# Mutating a nanobody against holo-[acyl-carrier-protein] synthase

Our target is holo-[acyl-carrier-protein] synthase from Alphaproteobacteria, the enzyme that attaches the phosphopantetheine arm to acyl carrier protein. The site is a largely hydrophobic patch, built from strands, a helix and loops, with charged residues alongside. Every structure and outcome here comes from computer prediction, and none from a laboratory measurement.

Here is the target: MILGIGTDIVNIDRIGKIYNKFPHRFAHRILSTQEEVIYGQFQNNEQKIRYLAKRFAAKEAFVKALGIGMGDISFRDISILNDARGKPYIKFAKTIEFNMELSISDEHDYAVAFVVLWA

And here is our starting nanobody: QVQLVESGGGLVQAGGSLRLSCAASGIKFKLSSFAWYRQDPGKQRALVARINLFNIESYDDSVKGRFTISRDNAKNTVHLQMNSLKPEDTAVYYCNARKHGSEEQYWGQGTQVTVSS

Structure prediction before any mutation:
Amino acid sequence: MILGIGTDIVNIDRIGKIYNKFPHRFAHRILSTQEEVIYGQFQNNEQKIRYLAKRFAAKEAFVKALGIGMGDISFRDISILNDARGKPYIKFAKTIEFNMELSISDEHDYAVAFVVLWA
Amino acid sequence: QVQLVESGGGLVQAGGSLRLSCAASGIKFKLSSFAWYRQDPGKQRALVARINLFNIESYDDSVKGRFTISRDNAKNTVHLQMNSLKPEDTAVYYCNARKHGSEEQYWGQGTQVTVSS
């Protein structure tokens, strides 16, 4: 039984413009501490911008799937991590007693994320 | 038939604490969202706190940091821990339930909370 669905699509150039204005503040607002460690290993601004765009899209999709309003949780409490095979997954501070699945895809101009919560 | 039964209300001195409980039956508890509302005489019921099926909590600004909503899926109970109570918190408190994907709401009979100066 599907309990929640969320999707979000992000323009990578728009994320790039925000990054160029507020490179440290923007990343700090979006990323968890675990994600900041991974983010800090990138040497290339394009890699950083794409990482941020994908995490922003994934976290927006997650919040939409939960059916909650803005401000009920912080993006810093959500970690979008990869398993040993490179599959993205959600780590969240609160225990959710339901199944979660995440998919992220990107092209030159856009990143898209899709989250399903199901029982 | 859905039934919500509140308990734990009473008289308490300002600065004190109370723990309200709501026992739910006749509903798929794990697949439901719950809330506490309160009603002052002559006014409409006002939202105090809510908790959805994903365990996400939300609070009215007037009670943030003082009240905590929780749910126990094993015991089919919802709780409202009320700390640092003020005379303004005096009201009848109602448990509310909503099945996931439904706009239909269910209400308990209410429990009186009275906070003396």
């Amino acid at each position: 039984m599907i309990l929640g669905i969320g999707t979000d699509i992000v323009n990578i150039d728009r994320i790039g413009k925000i990054y160029n204005k507020f490179p440290h503040r923007f990343a700090h607002r979006i990323l968890s501490t675990q994600e900041e460690v991974i983010y800090g290993q990138f040497q290339n601004n394009e890699q950083k911008i794409r990482y941020l765009a994908k995490r922003f899209a994934a976290k927006e999709a997650f919040v939409k799937a939960l059916g909650i309003g803005m401000g009920d949780i912080s993006f810093r409490d959500i970690s979008i991590l990869n398993d040993a095979r490179g599959k993205p997954y959600i780590k969240f501070a609160k225990t959710i007693e339901f199944n979660m699945e995440l998919s992220i895809s990107d092209e030159h101009d856009y990143a898209v994320a899709f989250v399903v919560l199901w029982a | 038939q859905v039934q919500l039964v509140e308990s734990g209300g009473g008289l308490v001195q300002a600065g004190g604490s109370l723990r309200l409980s709501c026992a739910a039956s006749g509903i798929k508890f794990k697949l439901s969202s719950f809330a506490w509302y309160r009603q002052d005489p002559g006014k409409q019921r006002a939202l105090v706190a809510r908790i959805n099926l994903f365990n996400i909590e939300s609070y009215d600004d007037s009670v943030k940091g003082r009240f905590t909503i929780s749910r126990d899926n094993a015991k089919n109970t919802v709780h409202l821990q009320m700390n640092s109570l003020k005379p303004e918190d005096t009201a009848v408190y109602y448990c509310n339930a909503r099945k996931h994907g439904s706009e239909e709401q269910y209400w308990g009979q209410g429990t009186q909370v009275t906070v003396s100066s």

Numbering runs sequentially along each chain, without an antibody scheme. At the start, the nanobody's CDR1 and CDR2 loops lie against target residues including Leu3, Leu66, Ile68 and Phe98, while CDR3 also reaches Leu3. Each step mutates the template, our best design so far, and is compared with it.

## F54E

We begin in CDR2 with F54E, which is predicted to bind far worse. The binder's Phe54 rests against the target's Leu3, Leu66, Phe98 and Leu117. With glutamate, no reliable pose emerges, probably because burying a charge among oily side chains is costly.

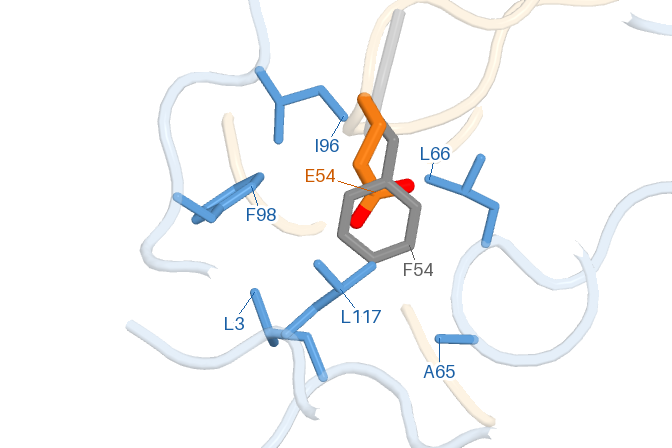
F54E laid onto the earlier pose, with the old side chain gray, the new one orange and target residues, including Leu3, Leu66 and Phe98, blue. Here and below, any dashes link polar atoms that lie close in one sampled model; the text counts only contacts that most of the models share.

## H100W

H100W, in CDR3, is predicted to bind worse. The binder's His100 both touches the target's Leu3 and hydrogen-bonds to its backbone. Tryptophan keeps the touch and reaches the target's Met1, but loses the bond. The extra surface apparently does not make up for it.

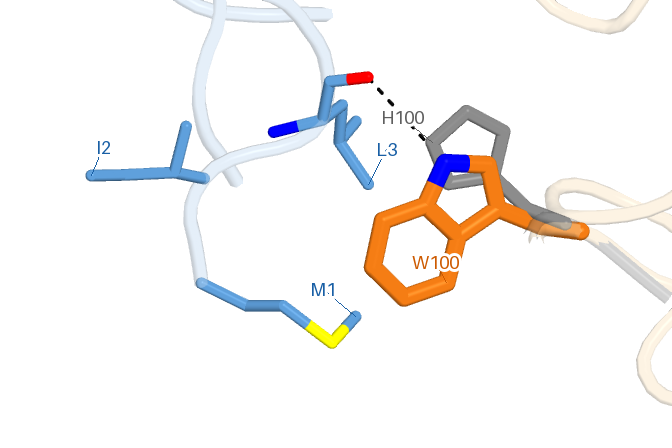
H100W beside target Met1, Ile2 and Leu3.

## F54N

Back in CDR2, F54N makes predicted binding far worse. Asparagine replaces the ring's hydrophobic contacts with a small, neutral amide, and the complex cannot be placed with confidence. So charge alone is unlikely to explain the glutamate result.

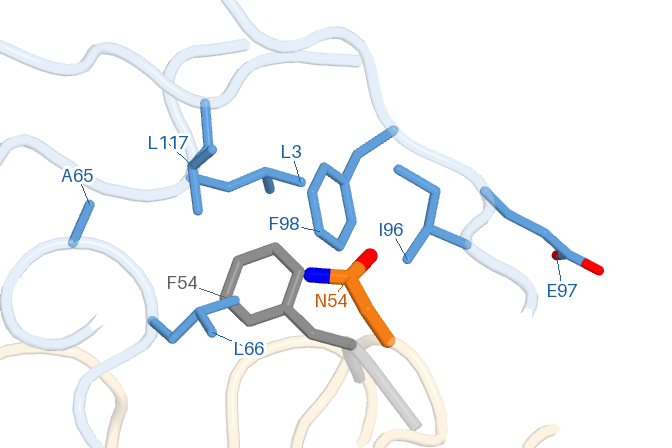
F54N among target Leu3, Leu66, Phe98 and Leu117.

## L53P

Next door, L53P is predicted to bind much worse. The binder's Leu53 leans on the target's Leu3 and Phe98, whereas the proline variant has no dependable pose. Proline shortens the side chain and constrains the backbone, and either could matter.

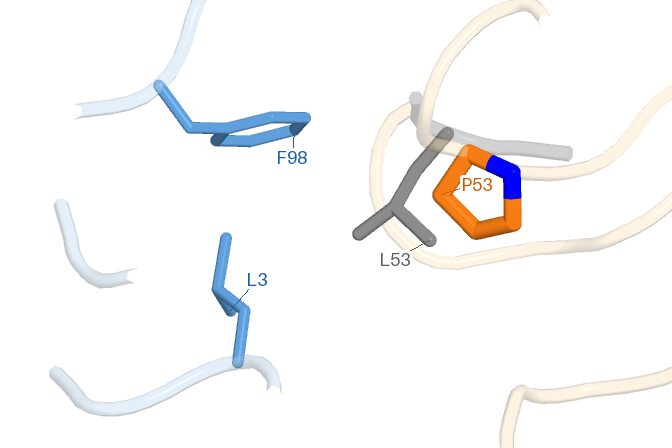
L53P with target Leu3 and Phe98.

## L53A

What about L53A? It too is predicted to bind far worse, again without a trustworthy pose. Alanine has none of proline's backbone restrictions, so losing leucine's reach toward the target's Leu3 and Phe98 seems damaging enough by itself.

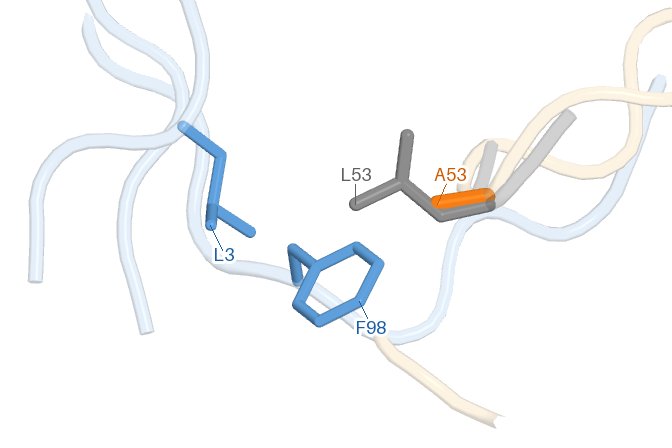
L53A with target Leu3 and Phe98.

## N52T

N52T, also in CDR2, is predicted to bind better. The binder's Asn52 only grazes the target's Leu66 and Ile68, and threonine makes no consistent target contact. But notice what happens nearby: the binder's Asn55 gains a hydrogen bond to the backbone of the target's Thr95. The benefit may be indirect, through the way the loop settles. We carry N52T into the template.

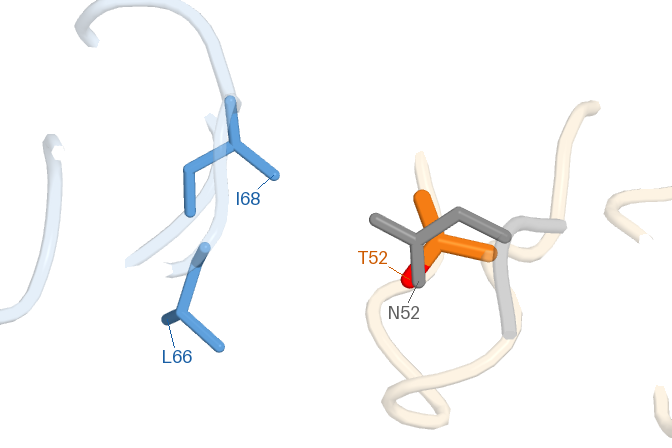
N52T near target Leu66 and Ile68.

## K30F

Over in CDR1, the prediction for K30F is far worse binding. In the current template, Lys30 lies along the target's Glu97 and Phe98 and hydrogen-bonds to the Glu97 backbone. Phenylalanine keeps only the Phe98 contact. Lysine likely suits this border because it combines a greasy stem with a polar, positive tip.

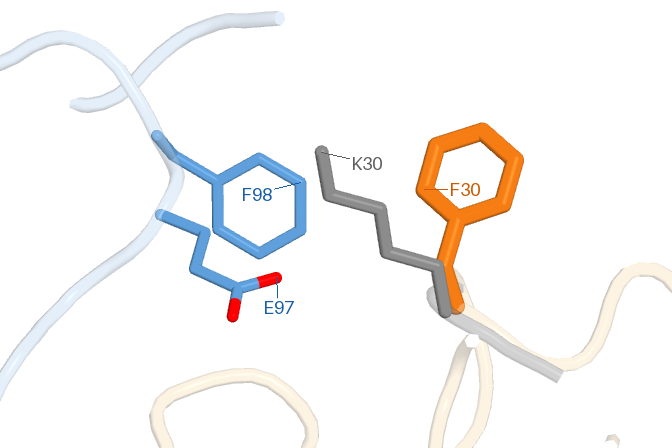
K30F next to target Glu97 and Phe98.

## L31N

Its neighbor gives us L31N, and predicted binding is much worse. The binder's Leu31 nestles against the target's Met1, Leu3 and Phe98, while asparagine yields no convincing pose. The side chains are similar in size, which points to polarity as the trouble.

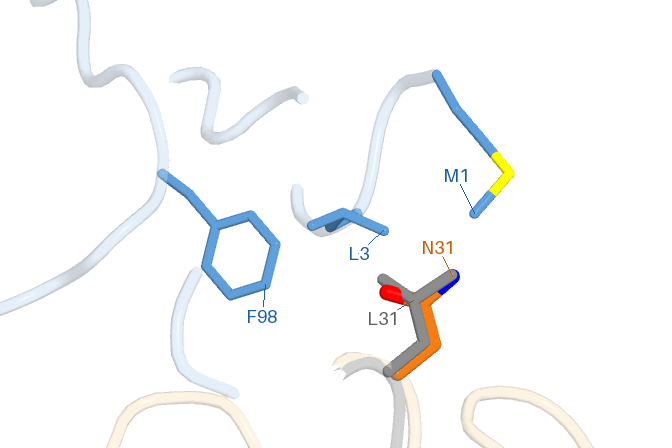
L31N with target Met1, Leu3 and Phe98.

## I56D

Returning to CDR2, we have I56D, predicted to bind far worse. The binder's Ile56 covers another part of the patch, the target's Ile68, Ile73 and Phe92. Aspartate leaves the pose unresolved, presumably because these residues offer nothing to replace the water a carboxylate would give up.

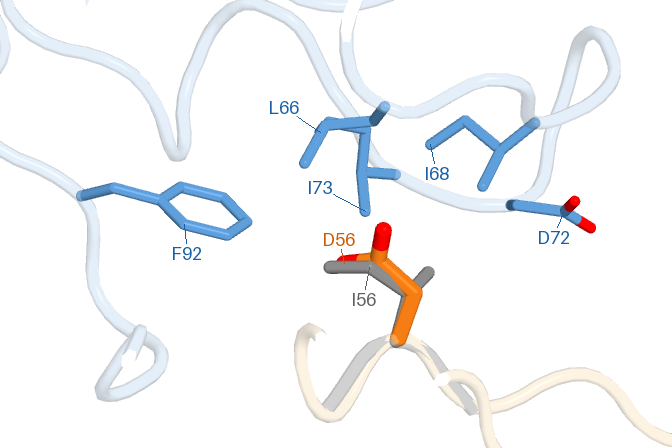
I56D laid onto the earlier pose, near target Ile68, Asp72, Ile73 and Phe92.

## N55E

With N55E in CDR2, the nanobody is predicted to bind far worse. Where Asn55 bonds to the backbone of the target's Thr95, glutamate instead puts a negative charge near the target's Glu97. The binder's Lys30 also loses its contacts with Glu97 and Phe98. Repulsion may compound the loss of asparagine's bond.

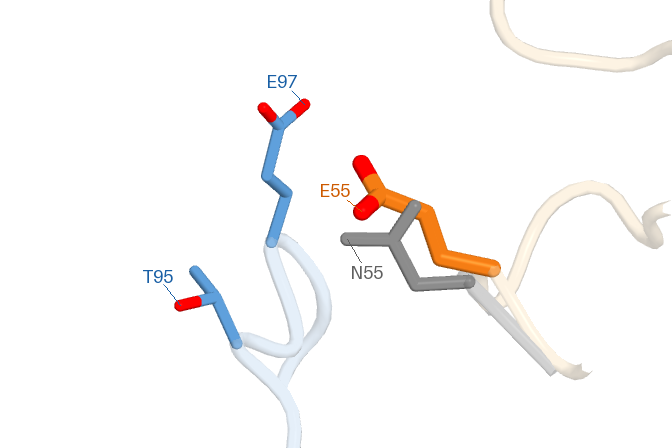
N55E beside target Thr95 and Glu97.

## F54I

F54I is predicted to bind much worse as well. Isoleucine is hydrophobic, like the target leucines and Phe98 around the original ring, yet no credible pose results. Being oily is apparently not enough; the position seems to need phenylalanine's size or flat shape.

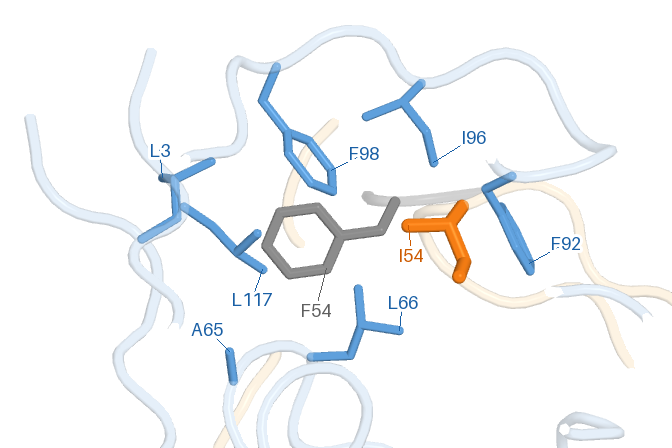
F54I among target Leu3, Leu66, Phe98 and Leu117.

## S58I

Further along CDR2, S58I gives far worse predicted binding. The binder's Ser58 just brushes the target's Asp72. Isoleucine finds the target's Leu66, but in a shifted pose, where Lys30 and Asn55 lose their hydrogen bonds to the target backbone at Glu97 and Thr95. The new contact seems to come at the expense of the wider fit.

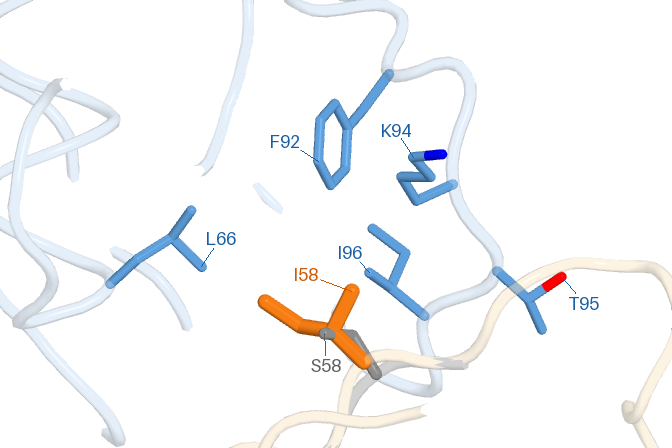
S58I with the old binder laid onto the new pose, near target Leu66, Phe92 and Thr95.

## L53V

Now take L53V, which is predicted to bind far worse. Leucine contacts the target's Leu3 and Phe98; valine, one carbon shorter, merely skims Phe98. The binder's Asn55 also loses its bond to Thr95. Together with alanine and proline, this suggests that position 53 needs leucine's length.

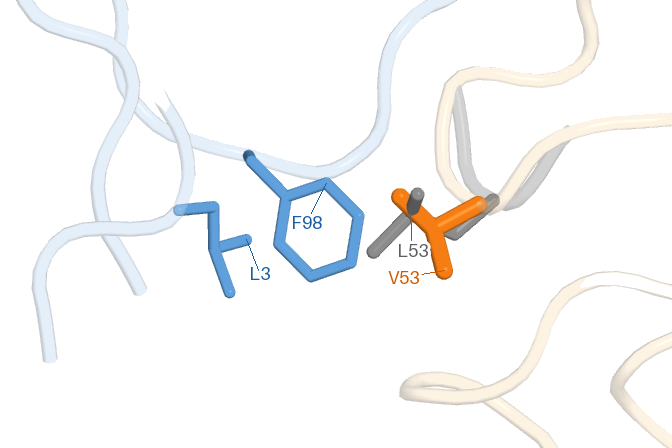
L53V with target Leu3 and Phe98.

## E57D

For E57D, in CDR2, the prediction is better binding. The binder's Glu57 forms a salt bridge with the target's Lys94, and aspartate does the same. The contacts therefore do not explain the gain, though a shorter side chain might give up less freedom when it pairs. E57D joins N52T in the template.

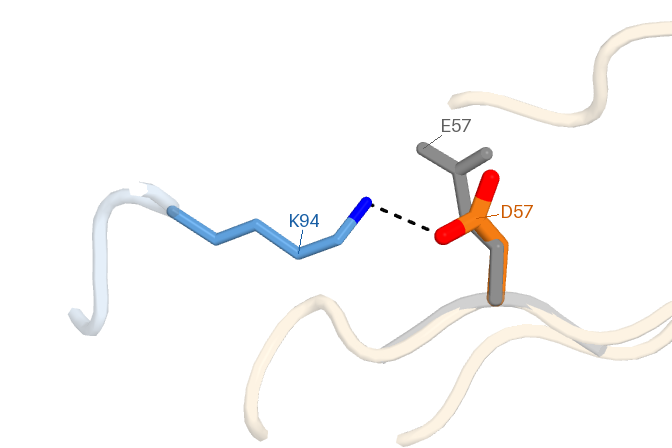
E57D with target Lys94.

## N55G

N55G is predicted to bind worse than this new template. Glycine gives up Asn55's hydrogen bond to the backbone of the target's Thr95 and only just reaches Lys94. No charge is introduced, so the missing bond, perhaps with a looser loop, is a plausible cause.

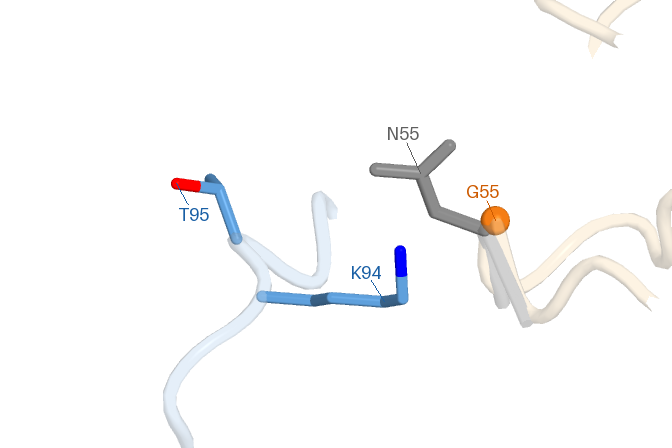
N55G near target Lys94 and Thr95.

## F54P

Predicted binding is far worse with F54P. In this template, Phe54 touches the target's Ile96 as well as Leu3, Leu66, Phe98 and Leu117. Proline gives no reliable pose. Like the other replacements here, it probably cannot fill the space the aromatic ring occupies.

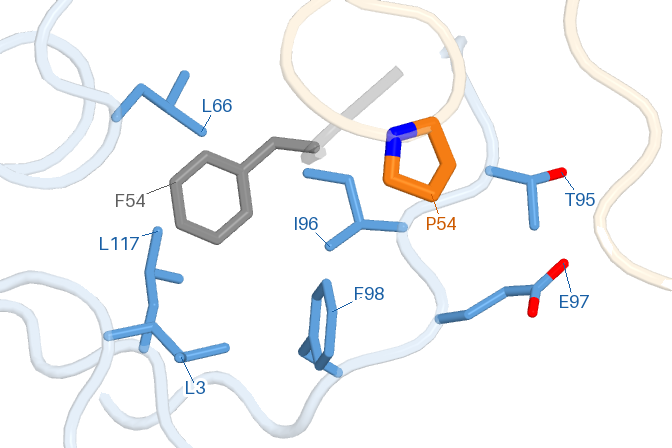
F54P laid onto the earlier pose, among target Leu3, Leu66, Ile96, Phe98 and Leu117.

## N55Q

N55Q is predicted to bind much worse. Asn55 bonds to the backbone of the target's Thr95, and although glutamine offers the same amide, its pose is uncertain. Both longer replacements fare worse than glycine, suggesting that this position has little room and depends on asparagine's exact reach.

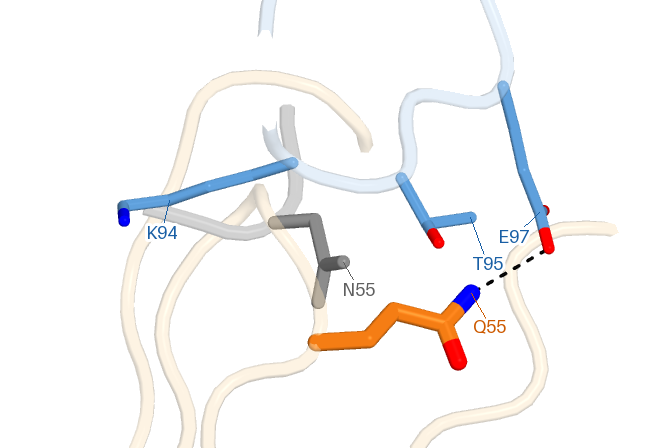
N55Q near target Lys94, Thr95 and Glu97.

## The resulting design

Our best design is N52T/E57D. It is predicted to bind better than the starting nanobody, with moderate confidence in the modelled interface.

Here is its sequence: QVQLVESGGGLVQAGGSLRLSCAASGIKFKLSSFAWYRQDPGKQRALVARITLFNIDSYDDSVKGRFTISRDNAKNTVHLQMNSLKPEDTAVYYCNARKHGSEEQYWGQGTQVTVSS

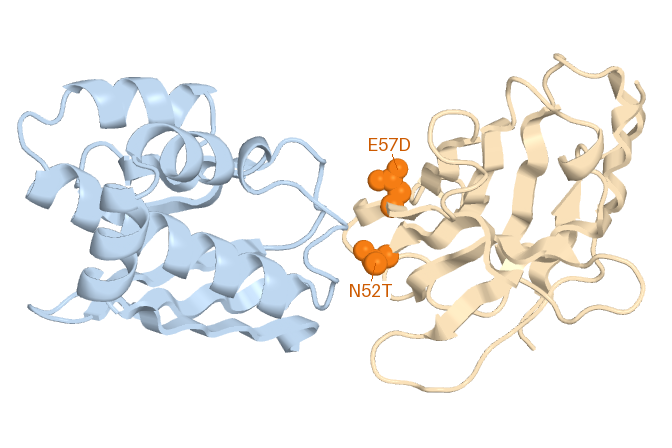
The whole final complex, with the target pale blue, the binder pale orange and the N52T/E57D side chains as orange spheres.

## What this target wants

The predictions favor a well-fitted hydrophobic center. On the binder, that means the aromatic Phe54 among the target's Leu3, Leu66, Ile96, Phe98 and Leu117, full-length leucines at 31 and 53 against Leu3 and Phe98, and a nonpolar Ile56 against Ile68, Ile73 and Phe92.

Around that center, they favor precisely placed polar groups. The binder's Lys30, Asn55 and His100 bond to the target backbone at Glu97, Thr95 and Leu3, respectively. Aspartate is preferred to glutamate at 57, opposite the target's Lys94, and threonine to asparagine at 52. The binder's framework Asn73 also bonds to Glu97, though no step tests it.

The predictions argue against polar or smaller side chains in the center, and against lengthening position 55 or making it acidic. They also discourage adding hydrophobic bulk at 30, 58 or 100, where each such mutation costs hydrogen bonds to the target's backbone.